Biochemist: The target is the ribosomal-protein-S5-alanine N-acetyltransferase of Corynebacterium choanae.

Target sequence: MWGCAVGLFGQWFSRLIPRAEHVAGRIGPVTTSTGDVISLRPLALSDANWWCSTRLREEHRLRPVEPTAPQGWVAAHTPRAFYDRFVAVQAARRDGICNALVIEQNGTPVGEVTLGGIERGALQRCWIGYWVAEHATGCHVATIAVALATDIAFHQLGLHRVTATYLENNPASGRVLTRNGYREEGFLVANIHINGQWEDHFLMALTADEFDTTAIARLQEAGIVLPGVPSPGDDEETVTVDQ

Starting minibinder: RRSISYGRSREDVIEFLKKLLPRFNDEDAFFVKFMIEDLESSKGRNDRDLIEVIIDGLEQLLDDLKDNDDDDGDDDDDDGDAEVVEALLDFLRR

Predicted starting complex, target first:
Amino acid sequence: MWGCAVGLFGQWFSRLIPRAEHVAGRIGPVTTSTGDVISLRPLALSDANWWCSTRLREEHRLRPVEPTAPQGWVAAHTPRAFYDRFVAVQAARRDGICNALVIEQNGTPVGEVTLGGIERGALQRCWIGYWVAEHATGCHVATIAVALATDIAFHQLGLHRVTATYLENNPASGRVLTRNGYREEGFLVANIHINGQWEDHFLMALTADEFDTTAIARLQEAGIVLPGVPSPGDDEETVTVDQ
Amino acid sequence: RRSISYGRSREDVIEFLKKLLPRFNDEDAFFVKFMIEDLESSKGRNDRDLIEVIIDGLEQLLDDLKDNDDDDGDDDDDDGDAEVVEALLDFLRR
């Protein structure tokens, strides 16, 4: 990184790559081959009850693959903990460095996908992370959410590169990434403290010019997403030229 | 002495939030209390950033309250909370 300031260098790259500063509205909907309607939207303060209750109920699935909560899982999922997270996420969204998006299935929140660590200038990159509730697994929800988020990163935010990591013992996450065209680029030794231990991760990545189609279009081609539901103008309307 | 005759100060926002706090149902009151606590604890630093985050949160809460009201068309408690949130937003945007 050429320093922390976004001076003349940041202005130069903004003129070359049209971009939005952050995700402002609802993305999608798209309809799956089985009739489910999937969309993304920014995290809201009103998400506290479903977020806390779902994550407390599903500790056995989520805690083993998520960063260690220093004060324990229950303490990380109180209304105060959610509010603190919401404040941090809203500030990061406004600053253009993170977008936490709620995954909705048929109008009901079922998980999150996050575009985080957004770096501009010569980097033009972010990472992606996600989780889905157990009842939403096996329905392509995670695969579609990652596709929508990938398309946001490349076509709304104007980024060049998206990374993701997954645990060696979590191959389902690896399959979601592979289905979206992500390639393995490495193996990160002792990468993140997960559930009390430093854990290794596979590193996956995708760059904007590897495909001439969107991730959603590729899922339509594969028969996972129905082609008769156009992506709403929200994707197009939320693109902001930084000028 | 010359008084400040315009704008919103941190203290004005805290007092307005405290005045409206009893008007929220118990669930929403938690978040208003957290907002008050944060404004009181940050005393004169980065207030604009925190207030902007509060405005964003209240706008999203208002959208959810209006969506539920339209769908259900029933609960007076939700209608009351929406009106209080609108008053907060009007105050904060001045």

Structural biologist: Every structure here is computed, and every change in binding is a prediction about the modelled interface, not a measurement.

Biochemist: What happens when the binder's isoleucine 4 goes to leucine, isoleucine 14 to alanine and phenylalanine 34 to tryptophan?

Structural biologist: Predicted binding is much stronger, and this becomes the reference. Trp34, on helix 2, lies against the target's Pro79, Arg80 and Tyr83 as phenylalanine did, and its larger ring may cover them better. Positions 4 and 14 make no lasting target contact, but could still contribute. On helix 3, the binder's Gln60 gains a hydrogen bond to the backbone of target Leu45, while Asp64 loses one to target Ser46.

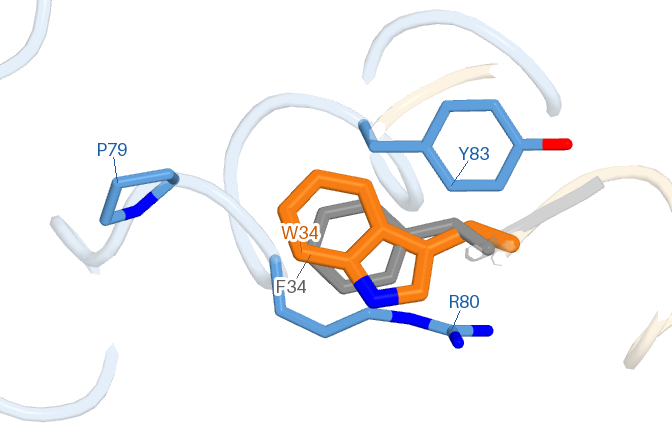
Phenylalanine 34 to tryptophan beside target Pro79, Arg80 and Tyr83, with the old side chain gray, the new one orange and target residues blue. Dashes in these pictures mark polar contacts in a single prediction; the text follows the consensus of the predictions, so the two can differ.

Biochemist: From there, what about glycine 44 to arginine and glutamine 60 to tryptophan?

Structural biologist: Predicted binding is much weaker, with no reliable pose, so neither is kept. Gly44 sits in a binder loop without a stable target contact. Gln60 rests against target Ala44 and Phe86 while bonding to the Leu45 backbone, a fit that a bulky indole may not reproduce.

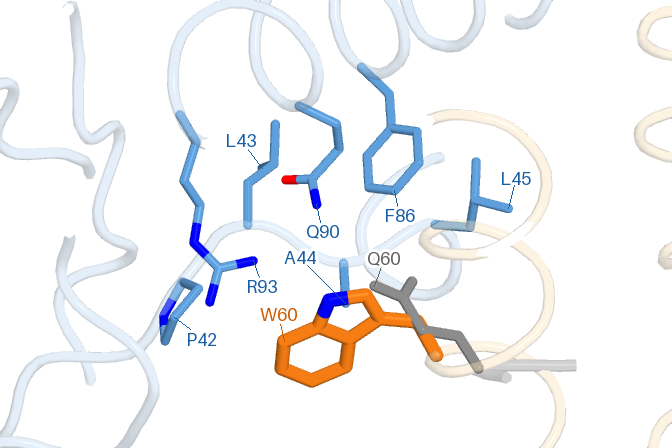
Glutamine 60 to tryptophan near target Ala44, Leu45 and Phe86.

Biochemist: And methionine 35 to leucine, aspartate 49 to valine and glutamine 60 to tryptophan?

Structural biologist: The reference stays, because predicted binding is far weaker. The binder's Met35 normally nestles against target Tyr83, and Asp49 sits near the like charge of target Asp95. Removing that repulsion could help, but the placement is too uncertain to tell.

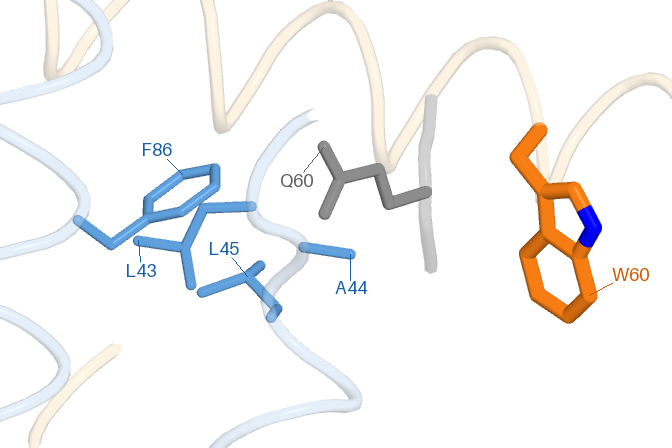
Glutamine 60 to tryptophan, overlaid on the reference pose by target Ala44, Leu45 and Phe86.

Biochemist: How does glycine 57 to leucine fare with glutamine 60 to tryptophan?

Structural biologist: Predicted binding is much weaker, and both are dropped. Gly57 grazes target Leu45 and Phe86, whereas leucine only grazes Leu45. Trp60 leans on that same leucine without the hydrogen bond. The binder shifts, perhaps to accommodate the bulk, and new salt bridges to target Asp84 and Asp95 do not compensate.

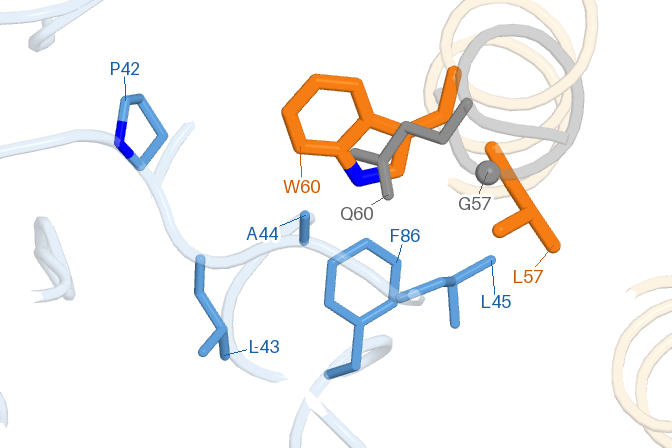
Glutamine 60 to tryptophan and glycine 57 to leucine near target Ala44, Leu45 and Phe86.

Biochemist: What about glycine 44 to arginine with arginine 45 to methionine?

Structural biologist: Predicted binding is stronger, making this the reference. The binder's Arg45 only brushed target Val87, Ala88 and Ala91, while Met45 settles against Ala91. An uncharged side chain plausibly suits that nonpolar patch. Arg44 has no consistent contact here, though its contribution cannot be separated.

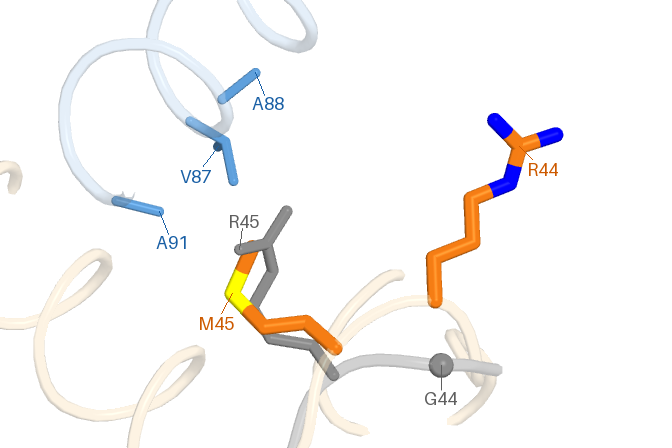
Arginine 45 to methionine and glycine 44 to arginine beside target Val87, Ala88 and Ala91.

Biochemist: Suppose we take methionine 35 to leucine, arginine 48 to glutamate and glutamine 60 to tryptophan?

Structural biologist: That gives far weaker predicted binding, and nothing carries forward. No dependable pose emerges. The binder's Arg48 had no regular target partner, but the other mutations replace residues touching target Tyr83 and Leu45, so either could be responsible.

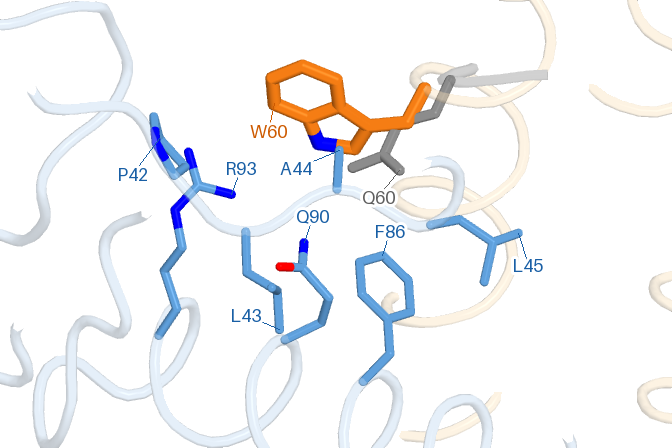
Glutamine 60 to tryptophan among target Ala44, Leu45 and Phe86.

Biochemist: And valine 32 to isoleucine, aspartate 49 to valine and glutamine 60 to tryptophan?

Structural biologist: Predicted binding is much weaker, so the reference holds. Position 32 stays out of contact. Val49 trades the repulsion with target Asp95 for packing against Ala91, but Trp60 moves onto target Leu45 and Ser46 without the hydrogen bond. As the pose shifts, the binder's Asp38 loses its salt bridge to target Arg80, and Met35 its backbone bond to target Tyr83.

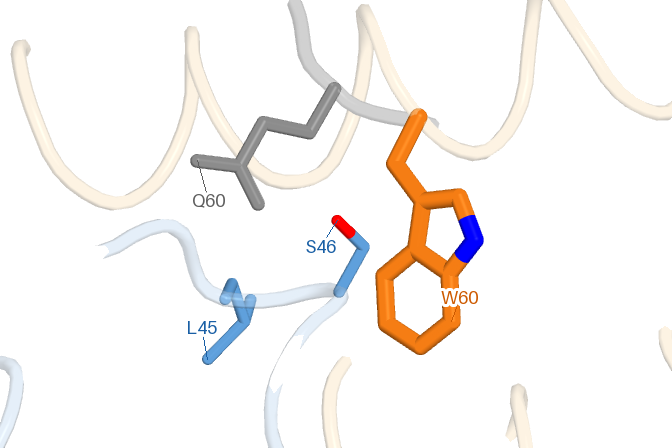
Glutamine 60 to tryptophan by target Leu45 and Ser46, with the old binder overlaid on the new pose.

Biochemist: What comes of phenylalanine 30 to methionine with glutamine 60 to tryptophan?

Structural biologist: Both are discarded, as predicted binding is far weaker. Position 30 has no stable target contact either way. Trp60 meets target Leu45 and Ser46, giving up Ala44, Phe86 and the hydrogen bond. That points toward position 60, although an effect on the binder's fold remains possible.

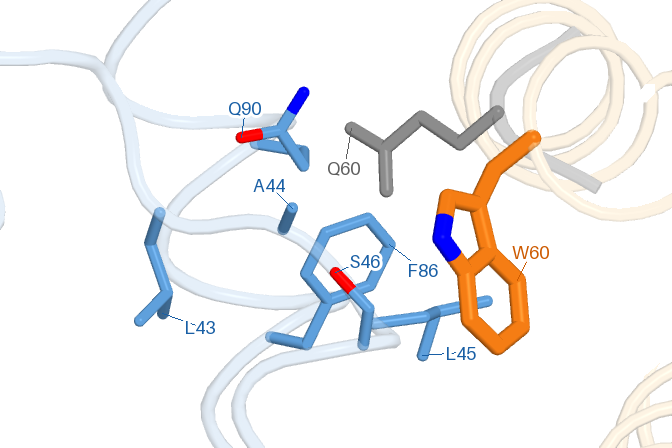
Glutamine 60 to tryptophan beside target Ala44, Leu45, Ser46 and Phe86.

Biochemist: How about aspartate 38 to tryptophan, valine 53 to threonine and glutamine 60 to methionine?

Structural biologist: Predicted binding is much weaker, without a trustworthy pose, and the reference stands. Tryptophan cannot replace the salt bridge from the binder's Asp38 to target Arg80. Threonine puts a hydroxyl where Val53 meets target Val87, Gln90 and Ala91, and methionine lacks glutamine's amide. Any of these could matter.

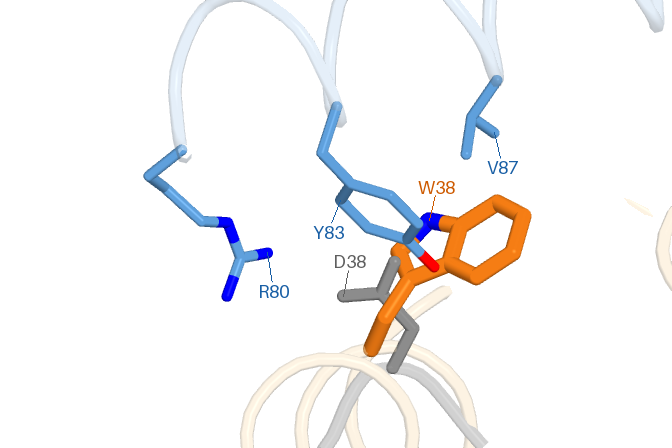
Aspartate 38 to tryptophan, overlaid on the reference pose by target Arg80, Tyr83 and Val87.

Biochemist: And glutamate 27 to glutamine with valine 53 to leucine?

Structural biologist: The pair makes predicted binding far weaker and is set aside. The binder's Glu27 hydrogen-bonded to target Asn49, which Gln27 merely skims. In a different pose, Leu53 leaves target Ala91 and reaches Leu16 and Phe86. Valine's compact shape may fit the original seat better.

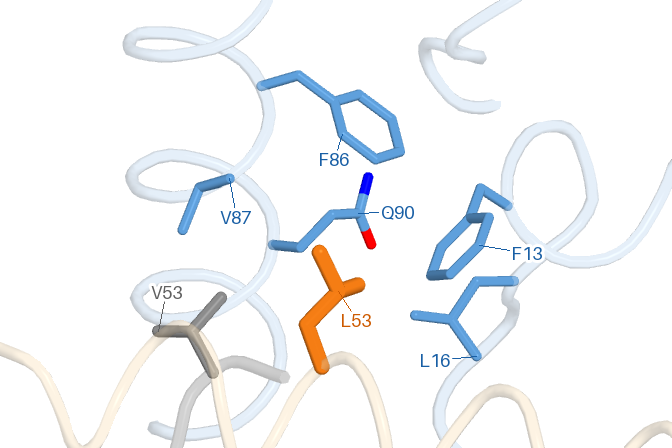
Valine 53 to leucine near target Leu16, Phe86, Val87 and Gln90, with the old binder overlaid on the new pose.

Biochemist: What about phenylalanine 31 to leucine, valine 53 to alanine and glutamine 60 to phenylalanine?

Structural biologist: Predicted binding is much weaker, so none stays. Of its target partners, position 31 loses Leu45 and Ala48 but keeps Tyr83, and Ala53 keeps only Val87. Phe60 cannot make glutamine's hydrogen bond. The pose slides, and the binder's Met35 leaves target Tyr83.

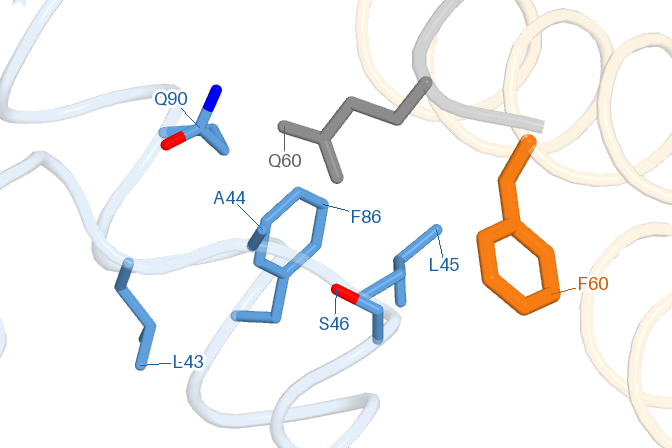
Glutamine 60 to phenylalanine near target Ala44, Leu45, Ser46 and Phe86.

Biochemist: And phenylalanine 31 to asparagine, aspartate 56 to glutamate and aspartate 69 to leucine?

Structural biologist: This design has stronger predicted binding and becomes the reference. Glu56 keeps aspartate's salt bridge to target Arg94, packs against it and hydrogen-bonds to target Gln90, plausibly through its extra reach. The binder's Arg44 now pairs with target Asp84 and touches Val87, though it also nears the positive Arg80. Asn31 retains only target Leu45, and position 69 stays out of contact. No single mutation can take the credit.

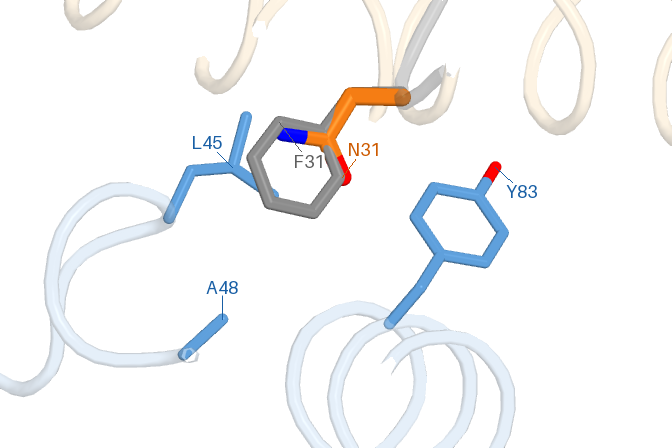
Phenylalanine 31 to asparagine beside target Leu45, Ala48 and Tyr83.

Biochemist: What happens with glutamate 27 to valine, glutamate 56 to aspartate and glutamine 60 to tryptophan?

Structural biologist: Predicted binding is far weaker, and the reference is unchanged. Position 27 just brushes target Asn49 either way. The shorter Asp56 keeps only its salt bridge to target Arg94. Trp60 finds no lasting contact, and its neighbour Leu61 comes away from target Leu45.

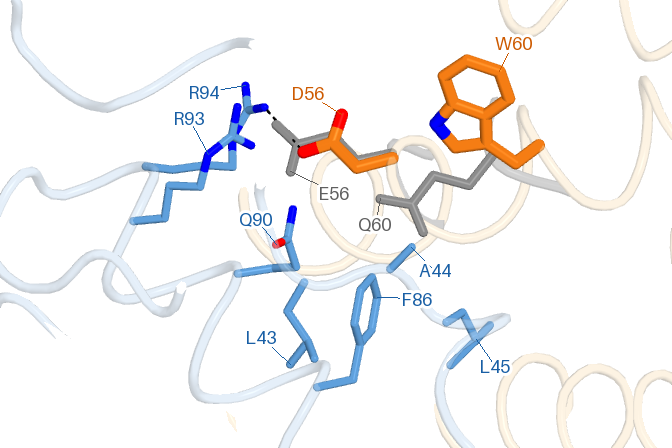
Glutamine 60 to tryptophan and glutamate 56 to aspartate near target Leu45, Phe86, Gln90 and Arg94.

Biochemist: How about methionine 35 to glutamine, arginine 44 to methionine and glutamine 60 to leucine?

Structural biologist: All are dropped, with predicted binding much weaker and the placement uncertain. Gln35 makes a nonpolar partner of target Tyr83 polar, Met44 cannot form a salt bridge with target Asp84, and Leu60 has no polar tip. Their shares are unclear.

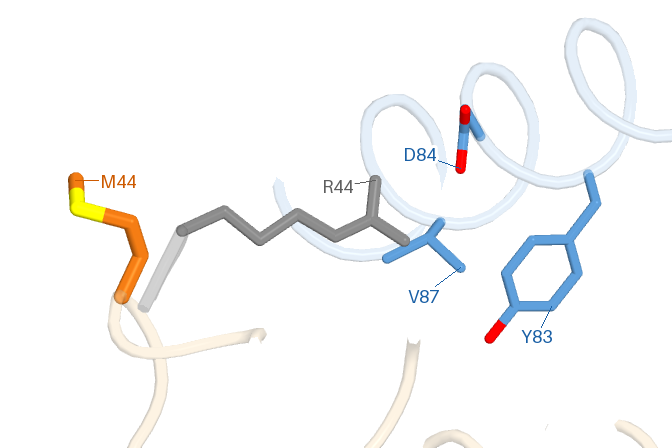
Arginine 44 to methionine, overlaid on the reference pose by target Tyr83, Asp84 and Val87.

Biochemist: And aspartate 76 to glutamate with valine 85 to threonine?

Structural biologist: Predicted binding is essentially unchanged, so the reference remains. These binder positions, in a loop and on helix 4, make no stable target contact before or after, which fits the result.

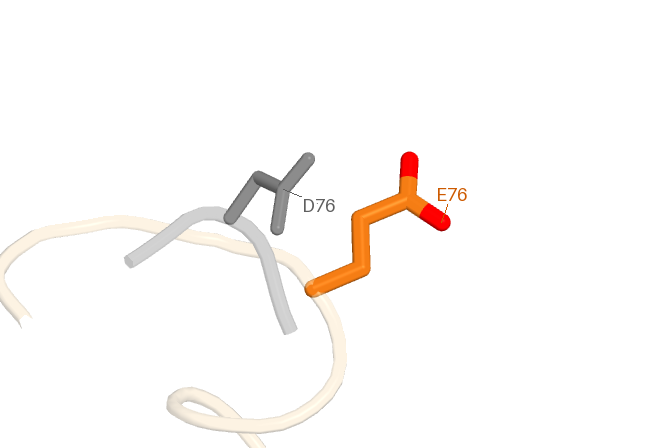
Aspartate 76 to glutamate, with the old binder overlaid on the new pose and no target residue close enough to draw.

Biochemist: What about arginine 44 to glutamine, glutamate 56 to valine and glutamine 60 to glutamate?

Structural biologist: Far weaker binding is predicted, and none is kept. Glu60 preserves glutamine's contacts, but Gln44 lets go of target Asp84 and Val87, and Val56 only rests against target Gln90. The binder's Asp49 picks up the salt bridge to target Arg94, while Met45 leaves target Ala91. The losses at 44 and 56 may explain it, though the new charge at 60 could also cost.

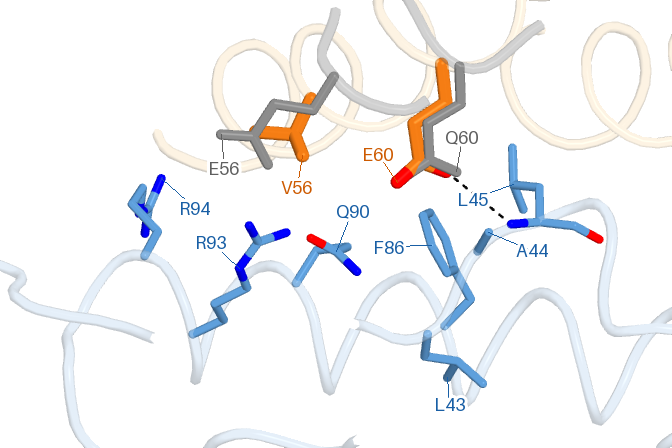
Glutamine 60 to glutamate and glutamate 56 to valine near target Leu45, Phe86, Gln90 and Arg94.

Biochemist: And arginine 48 to glutamate with glutamine 60 to tryptophan?

Structural biologist: Predicted binding is much weaker, so we keep the reference. Position 48 has no steady partner with either charge. Trp60 touches only target Ala44, and losing Phe86 and the Leu45 backbone bond is the likelier cause.

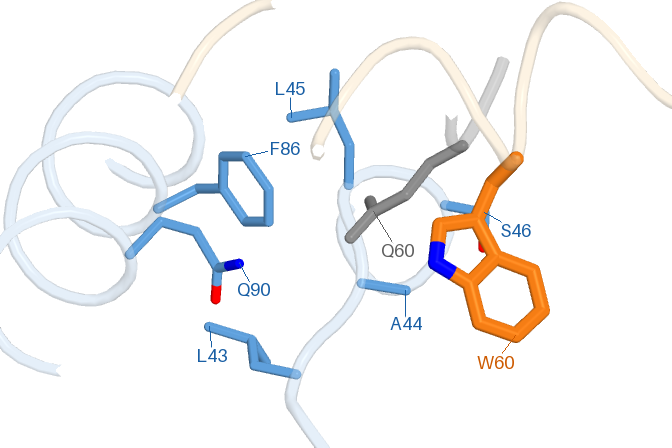
Glutamine 60 to tryptophan by target Ala44, Leu45 and Phe86.

Biochemist: On this reference, what does glycine 57 to leucine do with glutamine 60 to tryptophan?

Structural biologist: It leaves predicted binding far weaker, and neither is retained. There is no convincing pose to inspect, but both add bulk facing target Leu45 and Phe86, so crowding is a reasonable guess.

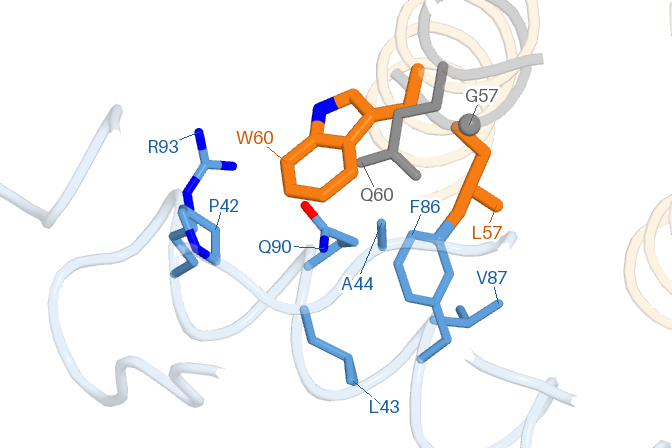
Glutamine 60 to tryptophan and glycine 57 to leucine near target Ala44, Phe86 and Gln90.

Biochemist: Which design is best overall?

Structural biologist: The one that adds Asn31, Glu56 and Leu69 to the earlier Leu4, Ala14, Trp34, Arg44 and Met45. Its interface is confidently modelled, and its predicted binding is much stronger than the starting design's.

Its sequence is: RRSLSYGRSREDVAEFLKKLLPRFNDEDAFNVKWMIEDLESSKRMNDRDLIEVIIEGLEQLLDDLKDNLDDDGDDDDDDGDAEVVEALLDFLRR

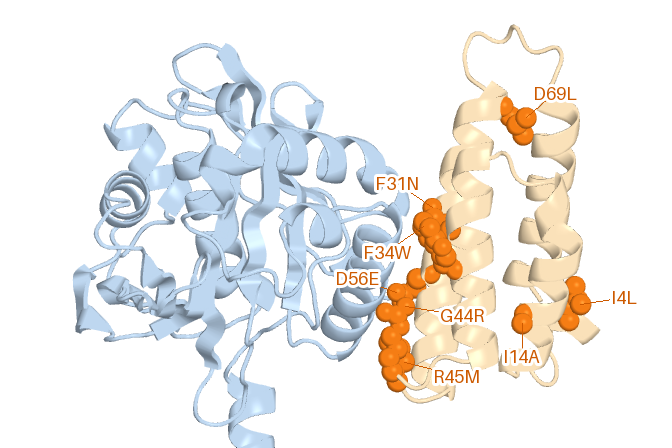
The whole complex, with the target pale blue, the binder pale orange and side chains that differ from the start as orange spheres.

Biochemist: So what does this target want from a binder?

Structural biologist: The predictions favor two helices and their connecting loop, though mutations always came in groups, so individual preferences are inferences. On helix 2, they favor a large aromatic at 34 against target Pro79, Arg80 and Tyr83, methionine at 35 and aspartate at 38 against Tyr83, and an acid at 37 for Arg80. In the loop, Arg44 suits target Asp84, and Met45 suits target Ala91.

On helix 3, they favor a compact valine at 53 against target Val87, Gln90 and Ala91, and glutamates at 52 and 56 for Arg94, with Glu56 also reaching Gln90. Glutamine at 60 fits against target Ala44 and Phe86 and bonds to the backbone of Leu45, which the binder's Asn31 and Leu61 also touch.

They argue against bulky or nonpolar replacements at 60, enlarging Gly57, changing Val53, and removing the charges at 38, 44 or 56. Designs with such mutations all have much weaker predicted binding, even when they gain contacts elsewhere.